Reading the interface between a nanobody and an acyl-CoA thioesterase

The starting design is a 113-residue nanobody that sits against a group of beta strands and an adjoining loop on its target, an acyl-CoA thioesterase from Actinomycetes. Every structure and every effect on binding described here is a computed estimate, plausible perhaps, but not a measurement.

Target sequence: MKGYEYRHVVGIEDTDLLGNVNYVNYVRWQGRAREMCMRDYAPDVAAGFSDGVRLLTVSCQCEYLRELTLFDEVVVRMGLGELGQTQMVMTFEYWRRLPEGEELVATGEQRVACVRAENGHMVPARIPESMRRLMDAVTAGRR

Starting binder: QVQLQESGGGLVQPGGSLRLSCAASGTDVSINPLGWYRQAPGKERELVASISSFGTTSYAESVEGRFTISRDNVKNTLYLQMNSLKPEDTAMYYCRDYRSNSWGQGTQVTVSS

Here is the predicted structure of the unmutated complex.
Amino acid sequence: MKGYEYRHVVGIEDTDLLGNVNYVNYVRWQGRAREMCMRDYAPDVAAGFSDGVRLLTVSCQCEYLRELTLFDEVVVRMGLGELGQTQMVMTFEYWRRLPEGEELVATGEQRVACVRAENGHMVPARIPESMRRLMDAVTAGRR
Amino acid sequence: QVQLQESGGGLVQPGGSLRLSCAASGTDVSINPLGWYRQAPGKERELVASISSFGTTSYAESVEGRFTISRDNVKNTLYLQMNSLKPEDTAMYYCRDYRSNSWGQGTQVTVSS
């Protein structure tokens, strides 16, 4: 499978009074896709952070093309946009499932920095090897 | 500016084949999400096939197994290979670049005996 897929059915709590998905939930789904991917492919990542290394979200963004409404089935596809020594960028595509196939409804990006504590300050840290292998695996087929 | 130009439509008998092309400029078909849509007379435009940035394809149930979406990175062109064509496939076919929300002008496909 190319990229990591997170599947979600829009529930009442995702929507406003008019039945449209509140825009912040798209960012919440970025976090879900990321955490599920780490659980599935790098379960030792949390253990690796026991030496004081943490992942911090630096930025996230979404661009919205079409509305989602209650009970829509959404596939969130996460991939790698950039992989540096201490930071990475993840990319997201949000696909609504229809009888006619899947249609793109939004895109997103998220930048994450790896840091650790030194003398009371957070400093850049190298991305753990398990995370680098995970990102390499989920980007196959993008280019 | 994203520009999309469809070609390859025409008149074909039932059971025949056509390959539609969508030549693109201002967008990179190798990494951008793209789709093919069609609109028959008196009907709304409907999704036929799509391809994600990750290369994942999807098809409308009515065309699955008969149509194939693909892209040529060198020519920066999206394709729709249409096999085993039926009269109900008669429509104007459009390509779409999702990221810019751009459409082509369309190419007519007519399937009749």
């Amino acid at each position: 499978m190319k990229g990591y897929e997170y599947r979600h059915v829009v529930g009442i709590e995702d929507t406003d009074l008019l039945g449209n998905v509140n825009y912040v939930n798209y960012v919440r789904w970025q976090g879900r896709a990321r955490e599920m991917c780490m659980r599935d492919y790098a379960p030792d990542v949390a253990a690796g952070f026991s030496d004081g290394v943490r992942l911090l979200t630096v930025s996230c963004q979404c661009e919205y093309l079409r509305e989602l409404t209650l009970f829509d089935e959404v596939v969130v596809r996460m991939g790698l946009g950039e992989l540096g020594q201490t930071q990475m960028v993840m990319t997201f595509e949000y696909w609504r499932r229809l009888p006619e196939g899947e249609e793109l409804v939004a895109t997103g990006e998220q930048r994450v920095a790896c840091v650790r504590a030194e003398n009371g300050h957070m400093v850049p840290a190298r991305i753990p090897e398990s995370m680098r292998r995970l990102m390499d695996a989920v980007t196959a087929g993008r280019r | 500016q994203v520009q999309l130009q469809e070609s390859g439509g025409g008149l074909v008998q039932p059971g025949g084949s056509l390959r539609l092309s969508c030549a693109a400029s201002g967008t990179d078909v190798s990494i951008n999400p793209l789709g093919w849509y069609r609109q028959a007379p008196g009907k709304e435009r409907e999704l036929v096939a799509s391809i994600s940035s990750f290369g994942t394809t999807s098809y409308a149930e009515s065309v699955e197994g008969r149509f194939t979406i693909s892209r040529d990175n060198v020519k920066n062109t999206l394709y729709l290979q249409m096999n085993s064509l039926k009269p109900e496939d008669t429509a104007m076919y459009y390509c779409r670049d999702y990221r810019s929300n751009s459409w082509g002008q369309g190419t007519q496909v007519t399937v009749s005996s």

Residues are numbered sequentially along each chain, not by an antibody scheme. The binder's P33, S50, S52 and Y98 gather around target W95. In CDR2, S53 hydrogen bonds to target E93, while F54 and T56 lie against target R77. Framework residues L47 and A60 rest on the target loop at E100. Binder Y37 hydrogen bonds to target E103, and the CDR3 arginines R96 and R99 form salt bridges with target E103 and E93, respectively. Each new design is made from the best one so far, which we call the template, and is judged against it.

The first design carries S58M in CDR2. The serine lies against target G101 and E102 and hydrogen bonds to the E102 backbone. Predicted binding to the target under S58M is severely impaired. The variant cannot be placed on the target with confidence, and the template stands. Methionine has no hydroxyl to offer the backbone, and it is probably too long for such a close approach.

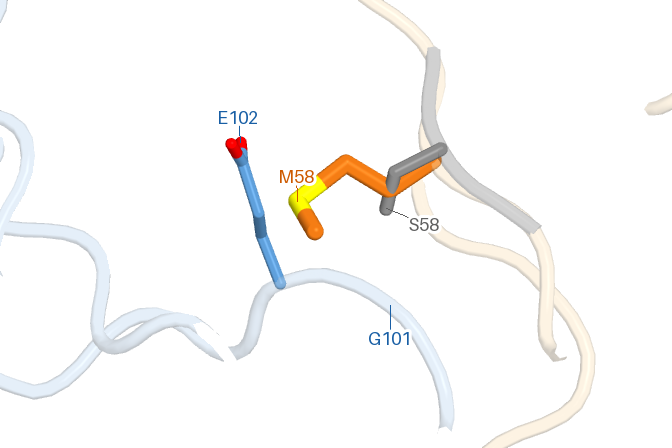
S58M overlaid on the template's pose near target G101 and E102, with the old side chain in gray, the new one in orange and target residues in blue. Each close-up shows one of several predicted models, with close polar atoms joined by dashes; the description keeps to bonds found in a majority of the models.

The next design combines V29L, N32R, F54S and Y98F. Binder V29 and N32 have no lasting contact with the target, F54 covers target K2, R77, M78, G79 and E93, and Y98 meets target W95, E103 and L104. This variant gives a large loss in predicted affinity. It has no dependable binding position and is set aside. Replacing the broad ring at position 54 with a small serine is a plausible cause, but the mutations cannot be separated.

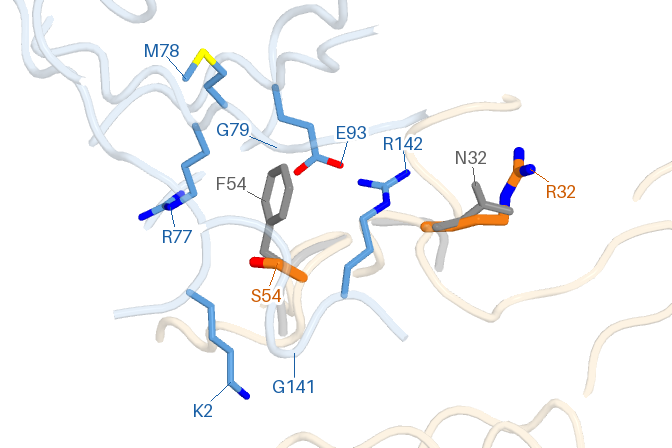
F54S and N32R overlaid on the template's pose, with target K2, R77, M78, G79, E93 and R142.

Consider I31E in CDR1, where the isoleucine only grazes target R142. The computed binding verdict for I31E in the binder: improved. The glutamate also just brushes R142. Elsewhere, binder Y98 and N101 gain contact with target L65, while Y98 leaves target E103 and binder L47 leaves target G101 and E102. An acid may suit an exposed spot near arginine better than a hydrophobic group does, though no salt bridge appears in this model. E31 joins the template.

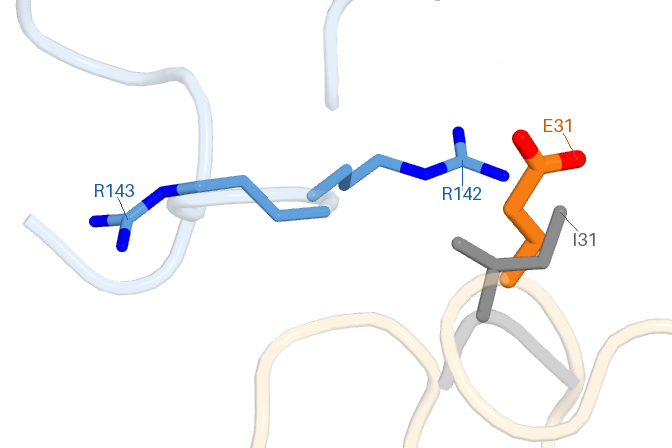
I31E beside target R142 and R143.

Y98S changes the CDR3 tyrosine that now rests against target L65, W95 and L104. When it comes to Y98S, binding is expected to get much worse. No reliable complex emerges, so Y98 stays. The target's leucines and tryptophan present a hydrophobic surface, and serine is presumably too small and polar to cover it.

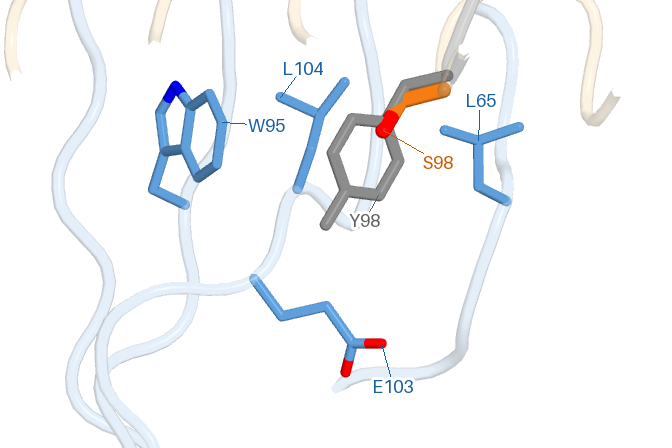
Y98S overlaid on the template's pose, with target L65, W95, E103 and L104.

Now take S30R, F54H, S58T and Y98M together. Binder S30 skims target R143, and F54 lies over target K2, G3, R77, M78 and G79. S58 holds the target's E102 backbone, and Y98 covers the hydrophobic patch just described. Introduced into this binder, the set is a major setback for predicted binding. Its placement is uncertain, and it is dropped. Several established contacts are altered at once, so no single mutation can take the blame.

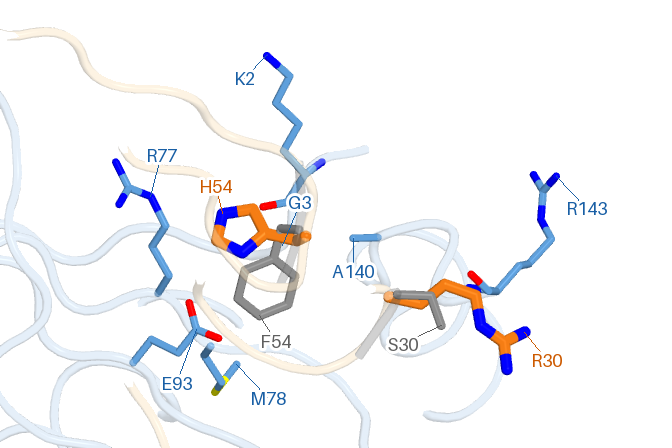
F54H and S30R overlaid on the template's pose, with target K2, G3, R77, M78, E93 and R143.

In S53G, the serine being replaced hydrogen bonds to target E93 through both its backbone and its side chain. Modelled binding under S53G is roughly preserved. Glycine keeps the backbone bond to E93 and adds one to target R142. Binder F54 gains contact with E93, while Y98 and N101 lose target L65. These changes may offset one another, and the hydroxyl appears dispensable. With no clear gain, the template keeps S53.

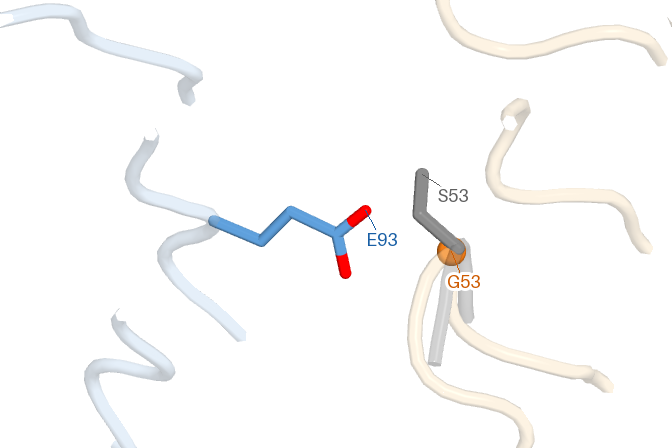
S53G beside target E93.

Another design pairs E31D with S52H. Binder E31 lightly touches target R142, and S52 sits against target W95. The pair leads to a steep loss of predicted affinity. No trustworthy pose is found, and neither mutation is kept. A histidine ring may crowd W95 where serine fits, although the shorter acid at position 31 could also contribute.

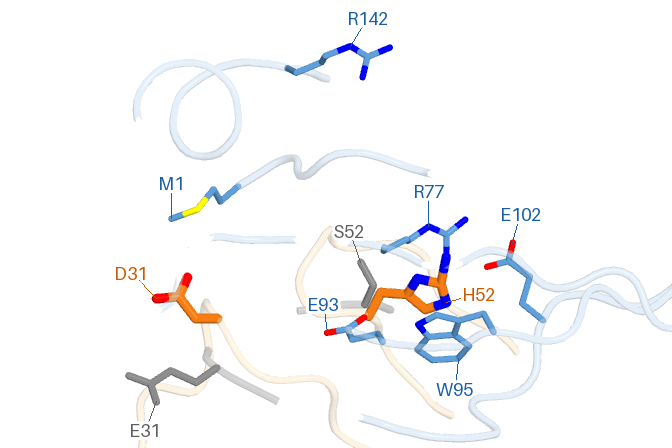
S52H and E31D, with target R77, E93, W95, E102 and R142.

Y98L returns to the tyrosine that contacts target L65, W95 and L104. The verdict on predicted binding for Y98L: greatly worsened. The binder has no well-defined placement, and the template is unchanged. Since both polar serine and hydrophobic leucine fare badly here, hydrophobicity alone seems insufficient. The site probably needs the reach or the flat aromatic face of tyrosine.

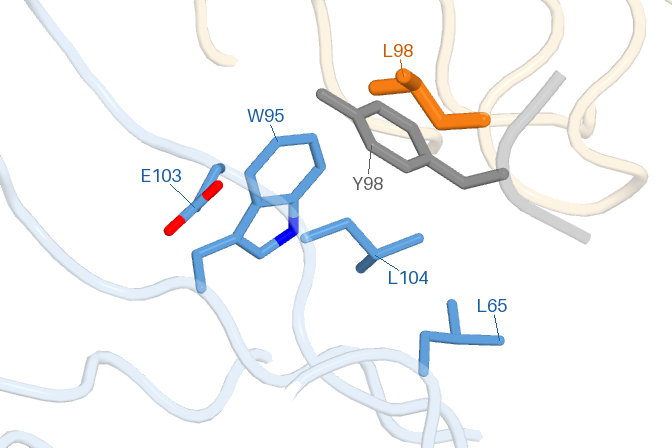
Y98L among target L65, W95, E103 and L104.

Next come F54S, T56F, S58T and Y98F in one design. Binder F54 spans target K2, G3 and R77 through G79, and T56 leans on R77. S58 meets target G101 and E102, and Y98 meets target L65, W95 and L104. With this combination, computed binding gets far worse. The complex is too uncertain to read, and the design is discarded. It shares F54S and Y98F with an earlier poor design, which casts suspicion on that pair without isolating either member.

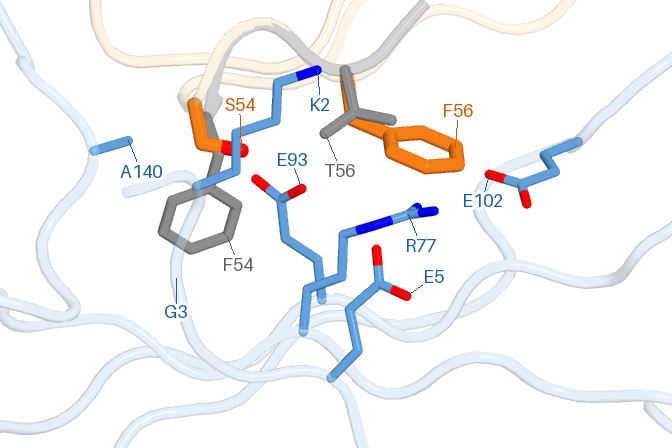
F54S and T56F overlaid on the template's pose, with target K2, G3, E5, R77, E93 and E102.

T56N alters only the CDR2 threonine that leans on target R77. Introduced into this binder, T56N is an improvement for predicted binding. Asparagine keeps the packing and adds a hydrogen bond to R77, and binder F54 picks up contact with target E93. An amide oxygen is a good acceptor for arginine's guanidinium group, which likely explains the gain. N56 is carried forward with E31.

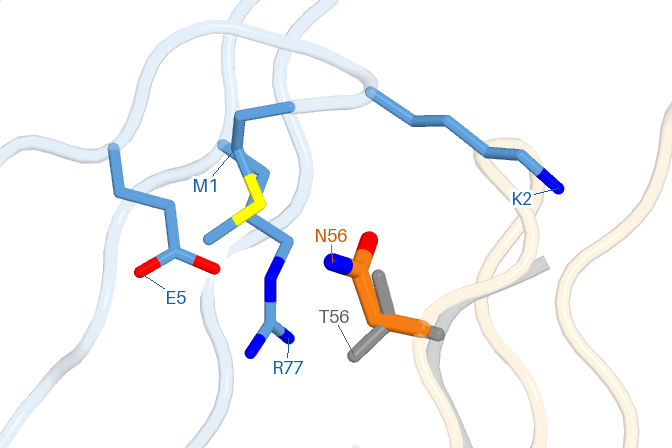
T56N, with target M1, K2, E5 and R77.

The following design combines S53G with F54Y. Binder S53 hydrogen bonds to target E93, and F54 contacts target K2, G3, R77, M78, G79 and E93. Binding under these mutations is predicted to improve. Tyrosine retains the ring's contacts and reaches target T91, hydrogen bonding to its side chain and to the backbone of target G79, T91 and F92. The G53 backbone bonds to target E93 and R142, and binder N56 gains a bond to the backbone of target K2.

Because S53G alone is about neutral on an earlier template, the tyrosine hydroxyl is the likelier source of the gain, though glycine's flexibility may help seat the ring. Both mutations enter the template.

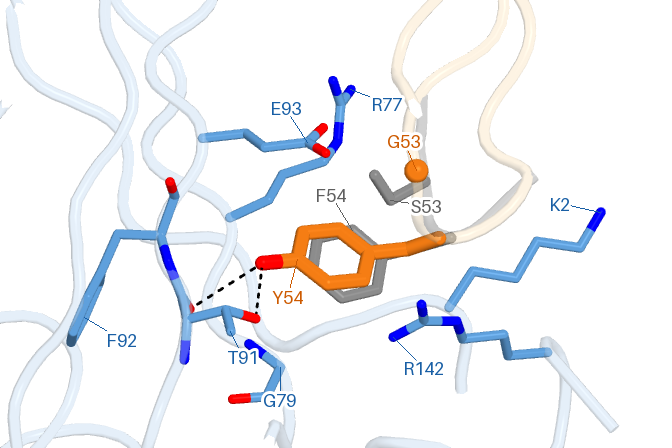
F54Y and S53G, with target K2, R77, G79, T91, F92, E93 and R142.

Now consider Y54F with N56S. Binder Y54 hydrogen bonds to target G79, T91 and F92, and N56 to target K2 and R77. This variant shows a large drop in expected affinity. Phenylalanine lies against target R77, M78, G79, E93 and R142, and serine still touches R77, but the hydrogen bonds from both positions are gone. Packing alone apparently cannot replace them, although we cannot divide the loss between the mutations. The template keeps Y54 and N56.

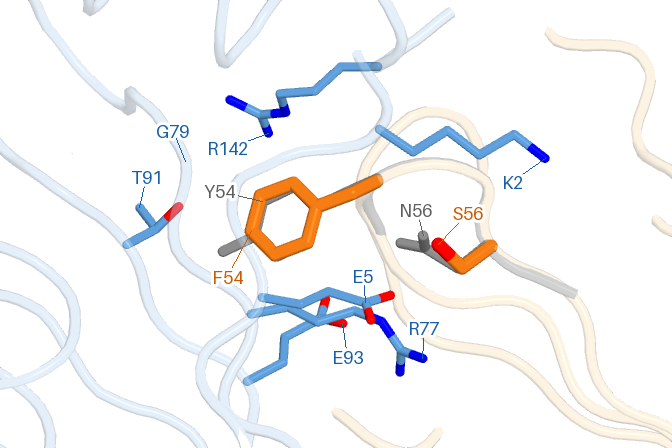
Y54F and N56S, with target K2, R77, G79, T91, E93 and R142.

S52M replaces the serine that sits against target W95. The modelled binding verdict for S52M: much worse. The binder adopts a different pose, with methionine against target E93 and L104 in place of W95. The likely reading is that the original pose has little room here, which also fits the design containing S52H. Serine stays.

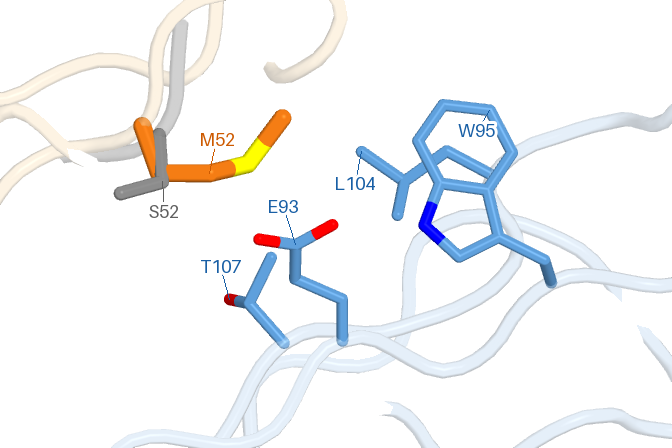
S52M, with the old binder overlaid on the new pose, near target E93, W95, L104 and T107.

R99Q changes a CDR3 arginine that pairs with target E93 in the starting design but has no persistent target contact in the present template. As for R99Q, predicted binding gets considerably worse. No convincing pose results, so R99 is retained. The contacts do not explain this. Positive charge might help near an acidic surface, or the arginine might support the shape of CDR3, but both ideas are conjecture.

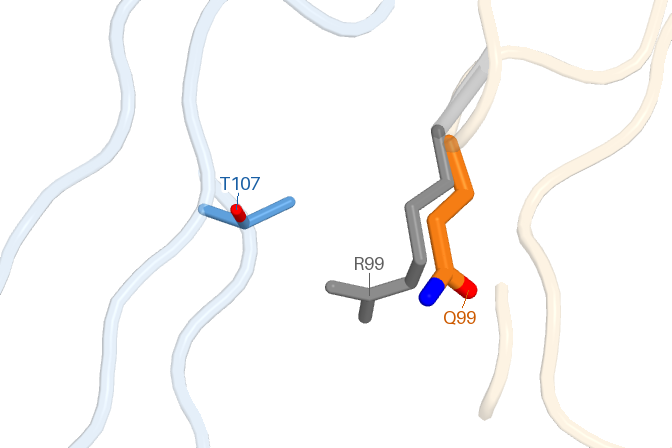
R99Q overlaid on the template's pose, near target T107.

Another design brings together E31Y, L34M, T57A and Y59K. In the current template, binder E31 forms a salt bridge with target R142. L34 and T57 make no regular contact with the target, and Y59 only grazes target E100 and G101. Introduced together, these mutations are an improvement for computed binding. Y31 now lies against R142, M34 and A57 remain out of steady contact, and K59 grazes the same loop, where binder E61 gains contact with target P99. An aromatic ring can pair well with arginine, and lysine may suit the acidic loop, but no individual mutation can be credited. The whole set is kept.

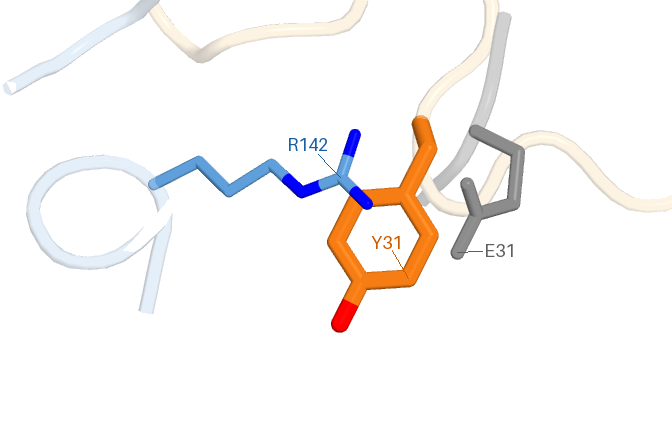
E31Y beside target R142.

This design is the best overall, and it is predicted to bind far better than the starting one, with a confidently modelled interface. Relative to the start, it carries I31Y (by way of glutamate), L34M, S53G, F54Y, T56N, T57A and Y59K.

Final binder: QVQLQESGGGLVQPGGSLRLSCAASGTDVSYNPMGWYRQAPGKERELVASISGYGNASKAESVEGRFTISRDNVKNTLYLQMNSLKPEDTAMYYCRDYRSNSWGQGTQVTVSS

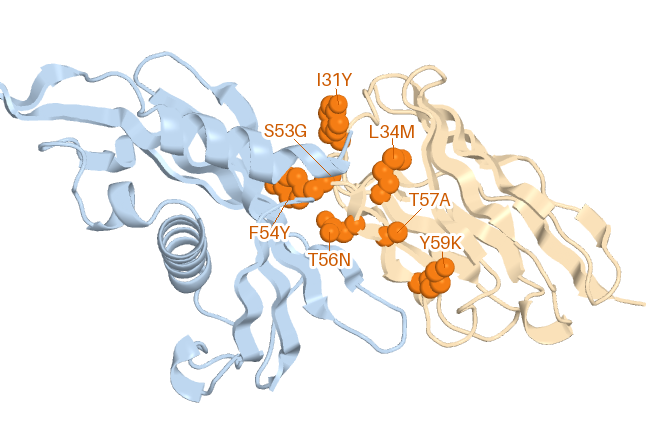
The whole final complex, with the target in pale blue, the binder in pale orange and the side chains that differ from the start as orange spheres.

What does this target want from a binder? The predictions favor a CDR2 that combines packing with hydrogen bonding. At position 54 they favor tyrosine, with its ring over target R77 through G79 and its hydroxyl reaching G79 and T91. At 56 they favor asparagine, bonded to target R77 and the backbone of K2. Small residues suit the neighbouring positions: serine at 52 against target W95, glycine or serine at 53 with its backbone bonded to target E93, and serine at 58 on the target's E102 backbone. In CDR3, they favor tyrosine at 98 over target L65, W95 and L104, and arginine at 99 for reasons that remain unclear.

Position 31, near target R142, seems more permissive, since glutamate and tyrosine each appear in designs with better predicted binding. Binder P33, Y37, L47, S50, A60 and E61 also support the modelled interface, but no alternatives to them are tested. The predictions argue against bulky side chains at 52 and 58, against replacing the ring at 98 with a small or aliphatic group, against glutamine at 99, and against giving up the hydrogen bonds at 54 and 56 together.